A helical minibinder against the Pam3 plug gp18 domain

A loop phenylalanine, set among proline, isoleucine and tyrosine side chains, marked one end of the site on the cyanophage baseplate Pam3 plug gp18 domain-containing protein from Formicincola oecophyllae. The structures and binding effects described here were predicted by computer, not measured in a laboratory.

Target sequence: MITIYFEPSQYTAPPFQFSCALAEDNMTVSITWNAAAGRWYFRLQDGSFETLLYRPLIASPVDYDFNLVAGLSASSIVFREATQMFEITP

Starting binder, 76 residues: MSSNEAAKEWLRKQLKELAEDYKRMAPALEAIKRDGGGDEEEIRELREEMRSAEDMIKDLKKKLKDLDRADEDEAA

Computed backbone of the complex, before any changes:
């Protein structure tokens, strides 16, 4: 399991971005702010930078894993509310 | 209480929050179309974000139904 902090400050320039190796490809995650909704959005791009997924960022509570890439990848990505970390299981 | 009850409560919370987000995005999209004049990328992106929120709502409703069904089966 790989963990990555997402802790944007008021002065951090969006988007927050990192790469990770999933079962299907080397992927790029981008986190962007939707001011109208007041919510972060989660974008997943493949190795050719084609967008595979763009959806609201849903934080998981301590006792339930919401897999952000369910149905798309055999790997998992969970954003943990308590730690503010992405938990990546390749 | 079972972990399913905690998950169902969390799902209901997310559904309420996403519905509220969607309600805020709709008038924001109309305002951009009226005032923006030609910022088609901003319009396209907000439309996509609204559609994905709607799709997420559908997915979470299905997960909630599946958990209700699983609990009913275990209680039998």
């Amino acid at each position: 399991m790989i963990t990555i902090y997402f802790e944007p400050s008021q002065y951090t320039a969006p988007p927050f971005q990192f790469s990770c190796a999933l079962a299907e490809d080397n992927m790029t995650v981008s986190i962007t702010w939707n001011a109208a909704a007041g919510r972060w959005y989660f974008r997943l791009q493949d190795g050719s930078f084609e967008t595979l997924l763009y959806r609201p960022l849903i934080a998981s509570p301590v006792d339930y894993d919401f897999n952000l890439v369910a149905g798309l990848s055999a790997s998992s990505i969970v954003f943990r509310e308590a730690t503010q970390m992405f938990e990546i299981t390749p | 209480m079972s972990s399913n009850e905690a998950a169902k409560e969390w799902l209901r919370k997310q559904l309420k929050e996403l519905a509220e987000d969607y309600k805020r995005m709709a008038p924001a999209l109309e305002a951009i179309k009226r005032d923006g004049g030609g910022d088609e990328e901003e319009i396209r992106e907000l439309r996509e974000e609204m559609r994905s929120a709607e799709d997420m709502i559908k997915d979470l409703k299905k997960k909630l139904k599946d958990l209700d069904r699983a609990d009913e089966d275990e209680a039998a």

From the binder's first helix, W10 lay against target I58, P61, Y64 and F66, while E17 and D21 paired with target R39. The second helix crossed target Y41, Y54 and R55. Each design was built on, and compared with, the best so far, called the working design.

E17R+L46R+E49D left predicted binding about the same. The shorter D49 kept the hydrogen bonds to target N34 and Y54, and R46 only grazed N34. R17 gave up the salt bridge to target R39, while binder E48 gained one to target R43, so losses and gains may have offset each other.

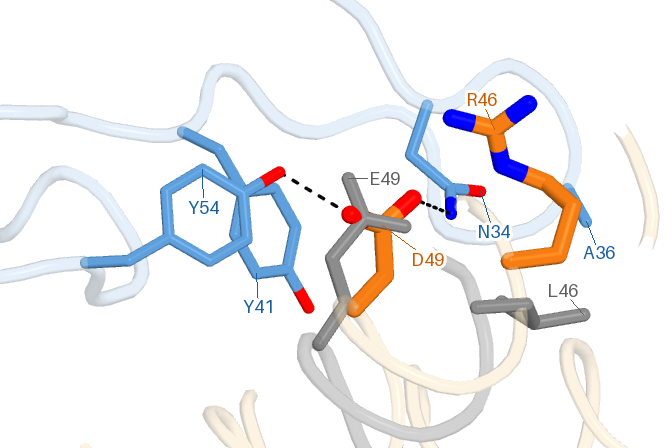
E49D and L46R near target N34, A36, Y41 and Y54, with old side chains gray, new ones orange and target residues blue. The close-ups each come from a single predicted structure, whose polar contacts are dashed; a bond that most other predictions lack is treated as absent in the text.

E49A performed on a par with the working design in silico. Alanine lost the hydrogen bonds to target N34 and Y54 but kept its packing and backbone hydrogen bond with Y41, suggesting that the carboxylate was dispensable.

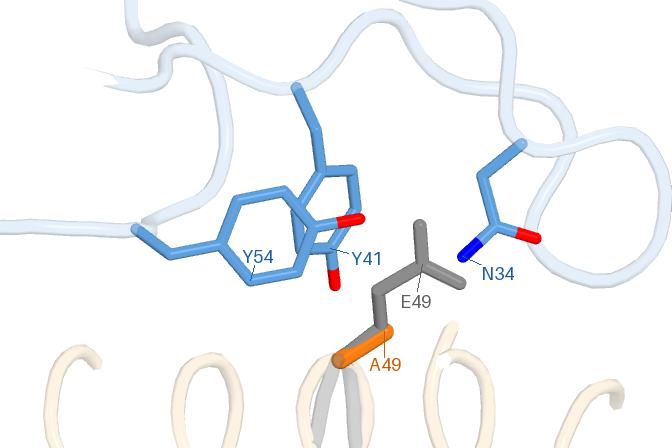
E49A beside target N34, Y41 and Y54.

E48K made no appreciable difference to predicted binding. The glutamate had rested against target Y54, whereas lysine found no steady partner. That contact apparently contributed little.

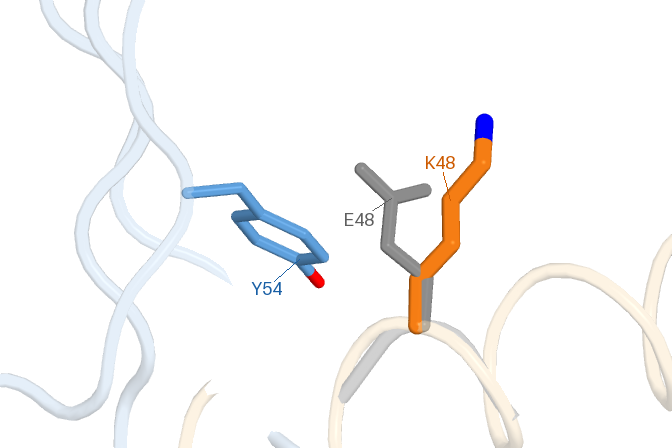
E48K beside target Y54.

E17F+L18Y+D21Q underperformed severely in silico. Both salt bridges to target R39 disappeared, and Y18 touched P56 and I58 but no longer R39. Binder W10 and R24 also lost hydrogen bonds to the target backbone. Lost charge pairing and added bulk were both plausible causes, though no single substitution could be blamed.

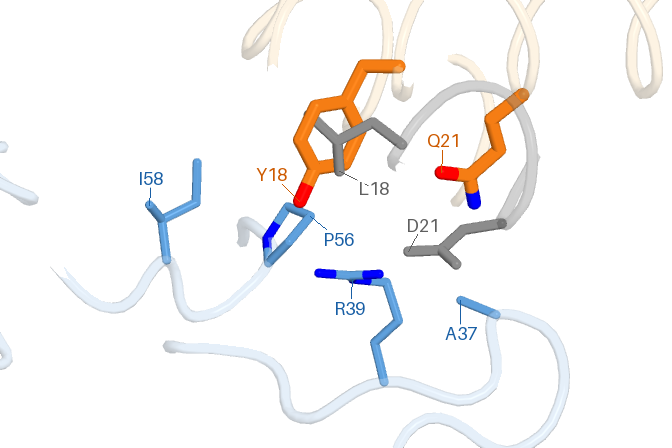
L18Y and D21Q with target A37, R39, P56 and I58.

With D21G, predicted binding held steady. Glycine barely reached target A37, and the salt bridges from both positions 17 and 21 to target R39 were lost. These ion pairs therefore seemed optional, perhaps because exposed charges are nearly as well served by water.

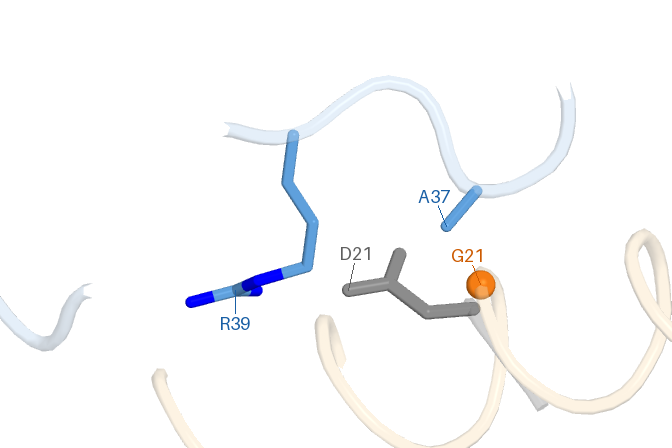
D21G near target A37 and R39.

L18F+E49G+A53Y was predicted to diminish binding. F18 retained the leucine's partners, Y53 settled against target P56, and G49 lost nearly all contact. Binder W10 lost its hydrogen bond to the target A59 backbone, and Q14 left target I58. Two new rings near P56 may have crowded the interface, but the glycine could also have weakened the helix.

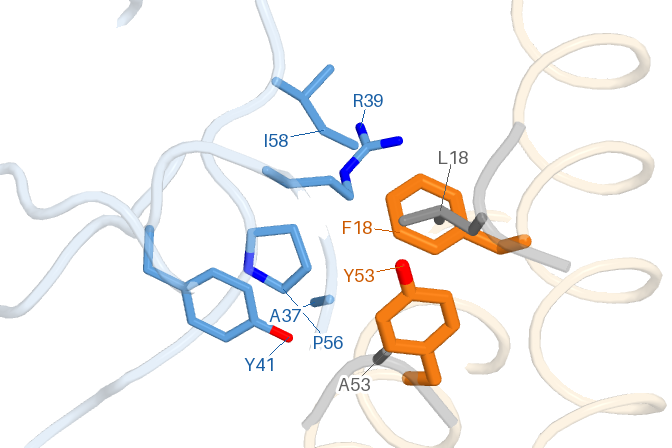
L18F and A53Y among target A37, R39, Y41, P56 and I58.

E49F underperformed in silico. The ring packed against target N34, Y41 and Y54 without the glutamate's side-chain hydrogen bonds. Since alanine had done without those too, the likelier problem was a large nonpolar group against their polar tips.

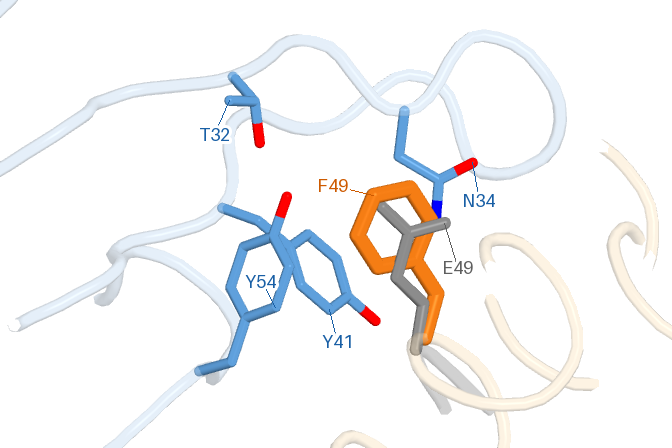
E49F with target T32, N34, Y41 and Y54.

E42Q+D73R+E74A was predicted to boost binding and became the working design. None of these second-helix positions contacted the target steadily before or after, so contacts did not explain the gain. Removing three acids and adding an arginine made the binder less negative, which might have suited a target that is acidic overall poorly rather than well; an effect on the binder's own helix was another possibility.

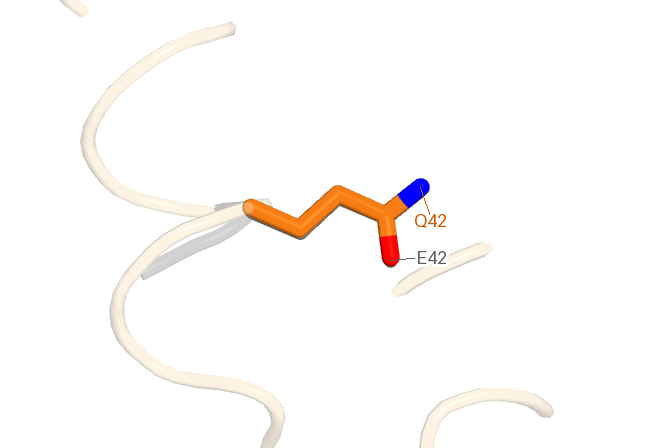
E42Q, with no target residue close enough to draw.

L18V diminished predicted binding. Leucine had packed against target R39, P56 and I58, while the shorter valine only brushed R39 and I58. New contacts from binder W10 and L11 apparently could not make up for the underfilled space.

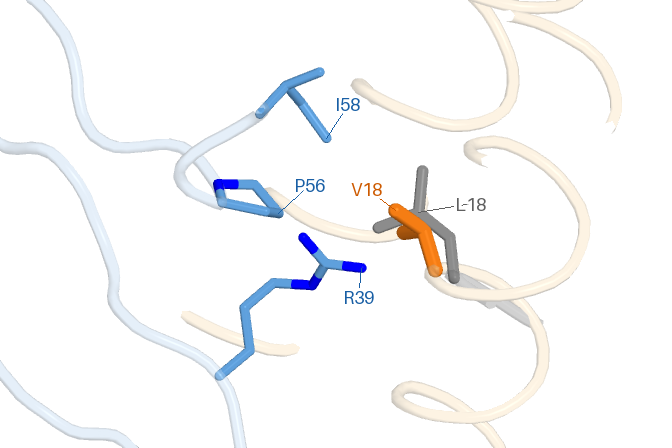
L18V facing target R39, P56 and I58.

A7P was neutral in silico. Proline lay against target Y64 just as alanine had, and a position so near the start of the helix could probably accommodate its rigid backbone.

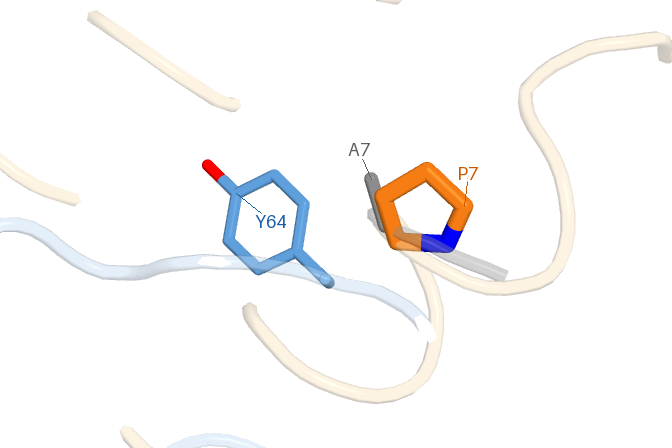
A7P beside target Y64.

For E49M+M56I+L60M, the prediction was diminished binding. M49 kept the packing but could not replace the carboxylate's hydrogen bonds. I56 lost target F66, and M60 added target I58, which binder Q14 and L18 no longer touched. The hydrophobic cluster may have repacked less well, although the three effects could not be separated.

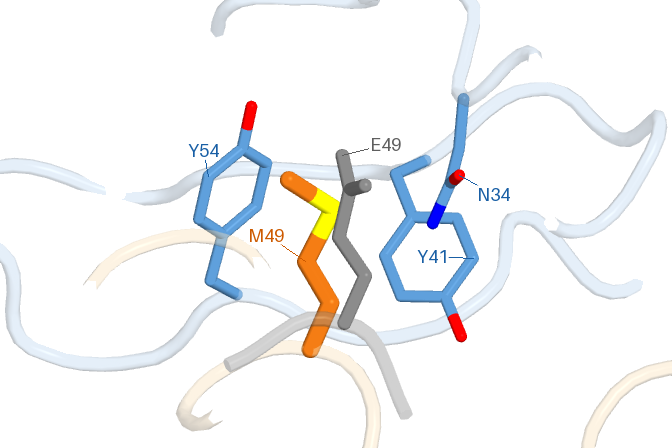
E49M with target N34, Y41 and Y54.

D21Y underperformed by a wide margin in silico. Tyrosine stayed against target A37 and traded the R39 salt bridge for a hydrogen bond to target Y41. Glycine had lost that bridge without penalty, which pointed to the ring's bulk as the cause.

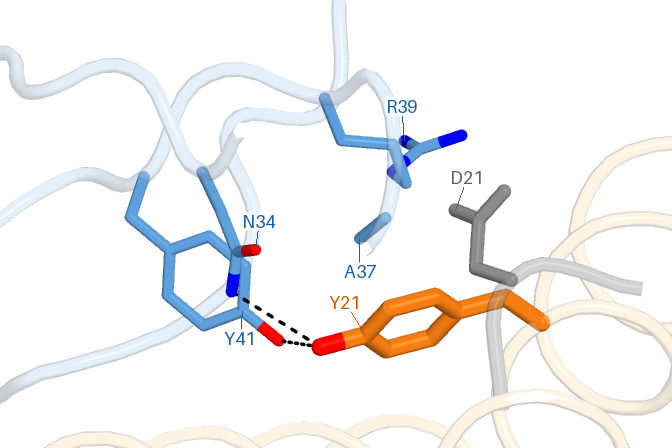
D21Y among target N34, A37, R39 and Y41.

A76Q outperformed the working design in silico and was carried forward alongside E42Q+D73R+E74A. Neither residue at the binder's C-terminus made a steady target contact, so the interface offered no explanation.

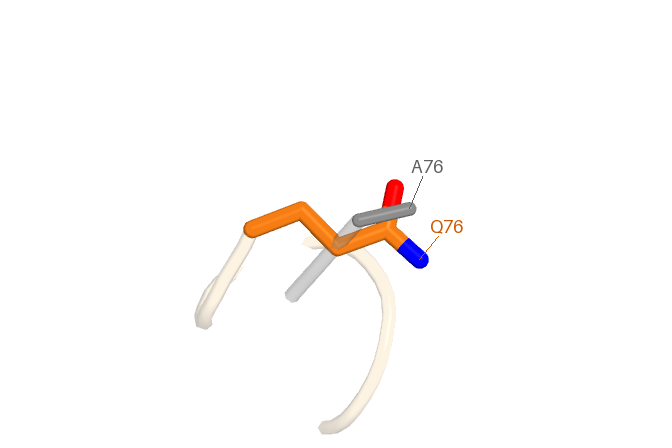
A76Q, with no target residue within drawing range.

L46V was predicted to diminish binding sharply. Leucine had only skimmed target N34 and A36, and valine made no steady contact. Binder E17 lost its bridge to target R39 and E49 its packing on N34, but both losses had been tolerated before. So had arginine here, in combination, suggesting that this helical position disliked a short, beta-branched side chain.

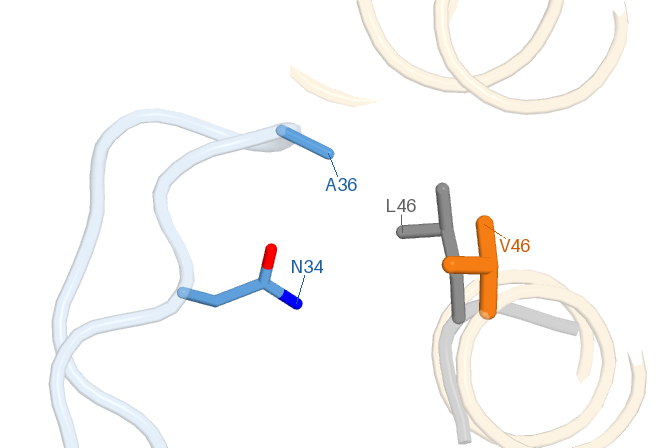
L46V near target N34 and A36.

E49S fell short of the working design in silico. Serine preserved the hydrogen bonds to target N34, Y41 and Y54, but binder L18 lost its packing on target R39, and S52 its hydrogen bond to the Y54 backbone. Given alanine's neutral result, a subtle shift of the helices seemed a better explanation than small size.

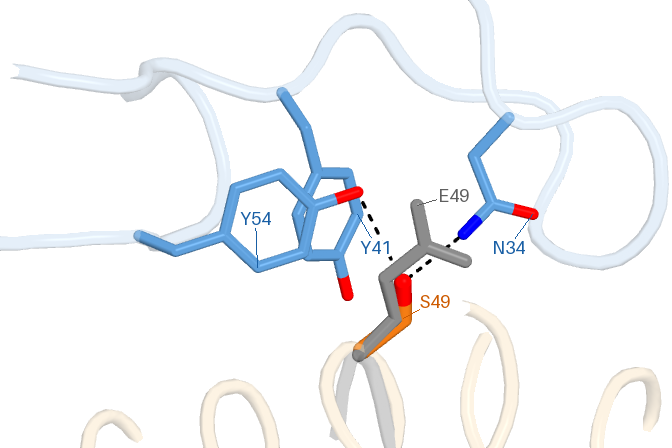
E49S beside target N34, Y41 and Y54.

M25T brought a large drop in predicted binding. Methionine had covered target A36 and A37, which threonine scarcely reached, and the bridge from binder E17 to target R39 also went. This alanine-tipped loop probably needed a long nonpolar partner, and threonine is also less suited to a helix.

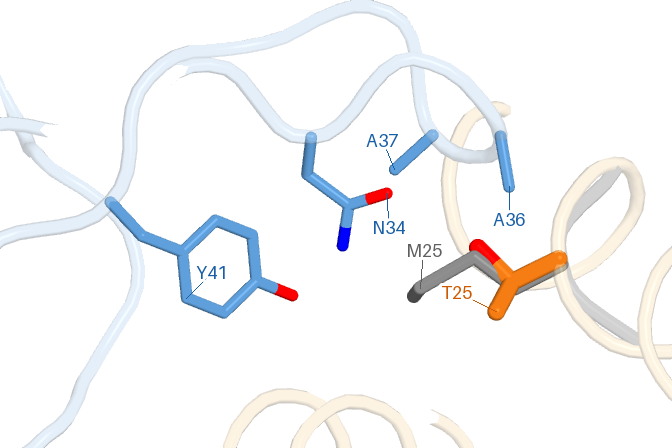
M25T near target N34, A36, A37 and Y41.

E45A was predicted to diminish binding. It removed the salt bridge to target R43 and left no steady contact in its place. Unlike the pairs with R39, this one appeared to matter.

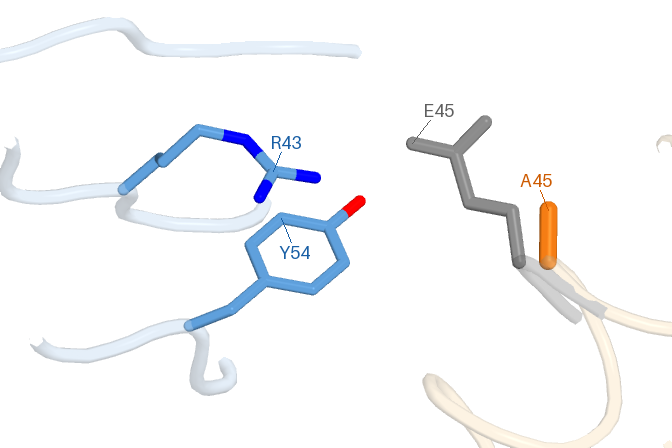
E45A facing target R43 and Y54.

L11H+A28V+D59E matched the working design in silico and was not kept. H11 reached target Y64, V28 packed against A36, and E59 maintained the salt bridge to R55. Binder L18 and K63 lost their packing on target R39 and F66, respectively, possibly cancelling the gains.

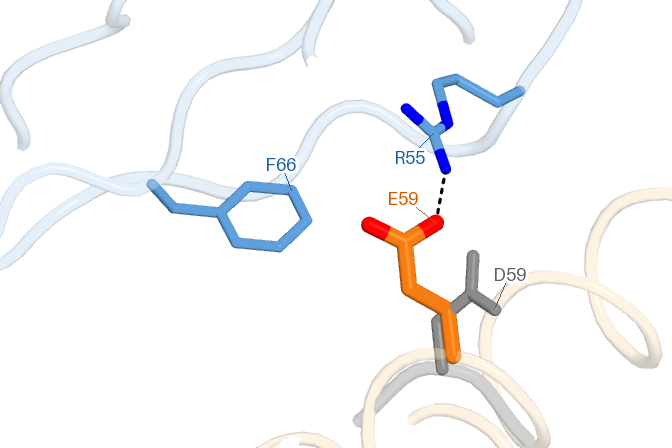
D59E with target R55 and F66.

The best design overall was E42Q+D73R+E74A+A76Q. It outperformed the start in silico and had a confidently predicted interface, with all four substitutions outside the contact surface.

Final sequence: MSSNEAAKEWLRKQLKELAEDYKRMAPALEAIKRDGGGDEEQIRELREEMRSAEDMIKDLKKKLKDLDRADERAAQ

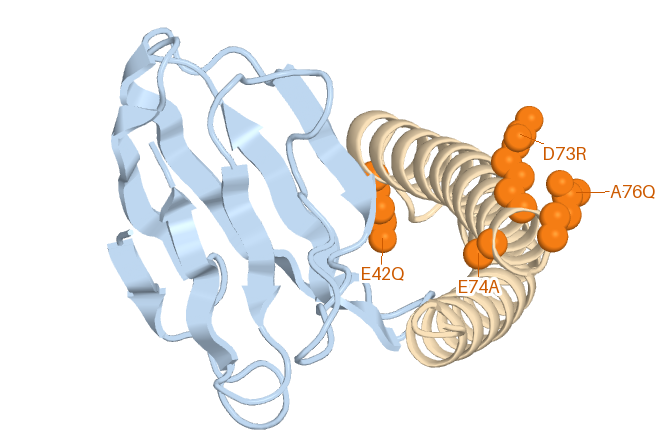
The final complex, with the target pale blue, the binder pale orange and side chains that differ from the start as orange spheres.

Against this target, the predictions favored well-fitted nonpolar side chains: binder L18 against target R39, P56 and I58, and M25 over A36 and A37. Binder W10, M56 and L60 covered the patch around target F66, though none was tested alone. Among the charge pairs, the clearest preference was for an acid at binder position 45 opposite target R43. Position 59 stayed acidic opposite R55 throughout, while the bridges to R39 were expendable.

Binder position 21 accepted aspartate or glycine, and position 49 accepted glutamate, alanine or, in combination, aspartate. The predictions argued against aromatic rings at 21 and 49, serine at 49, and short beta-branched residues at 18, 25 and 46. They favored keeping this interface intact and exploring the binder's noncontacting surface, where the only computed gains arose.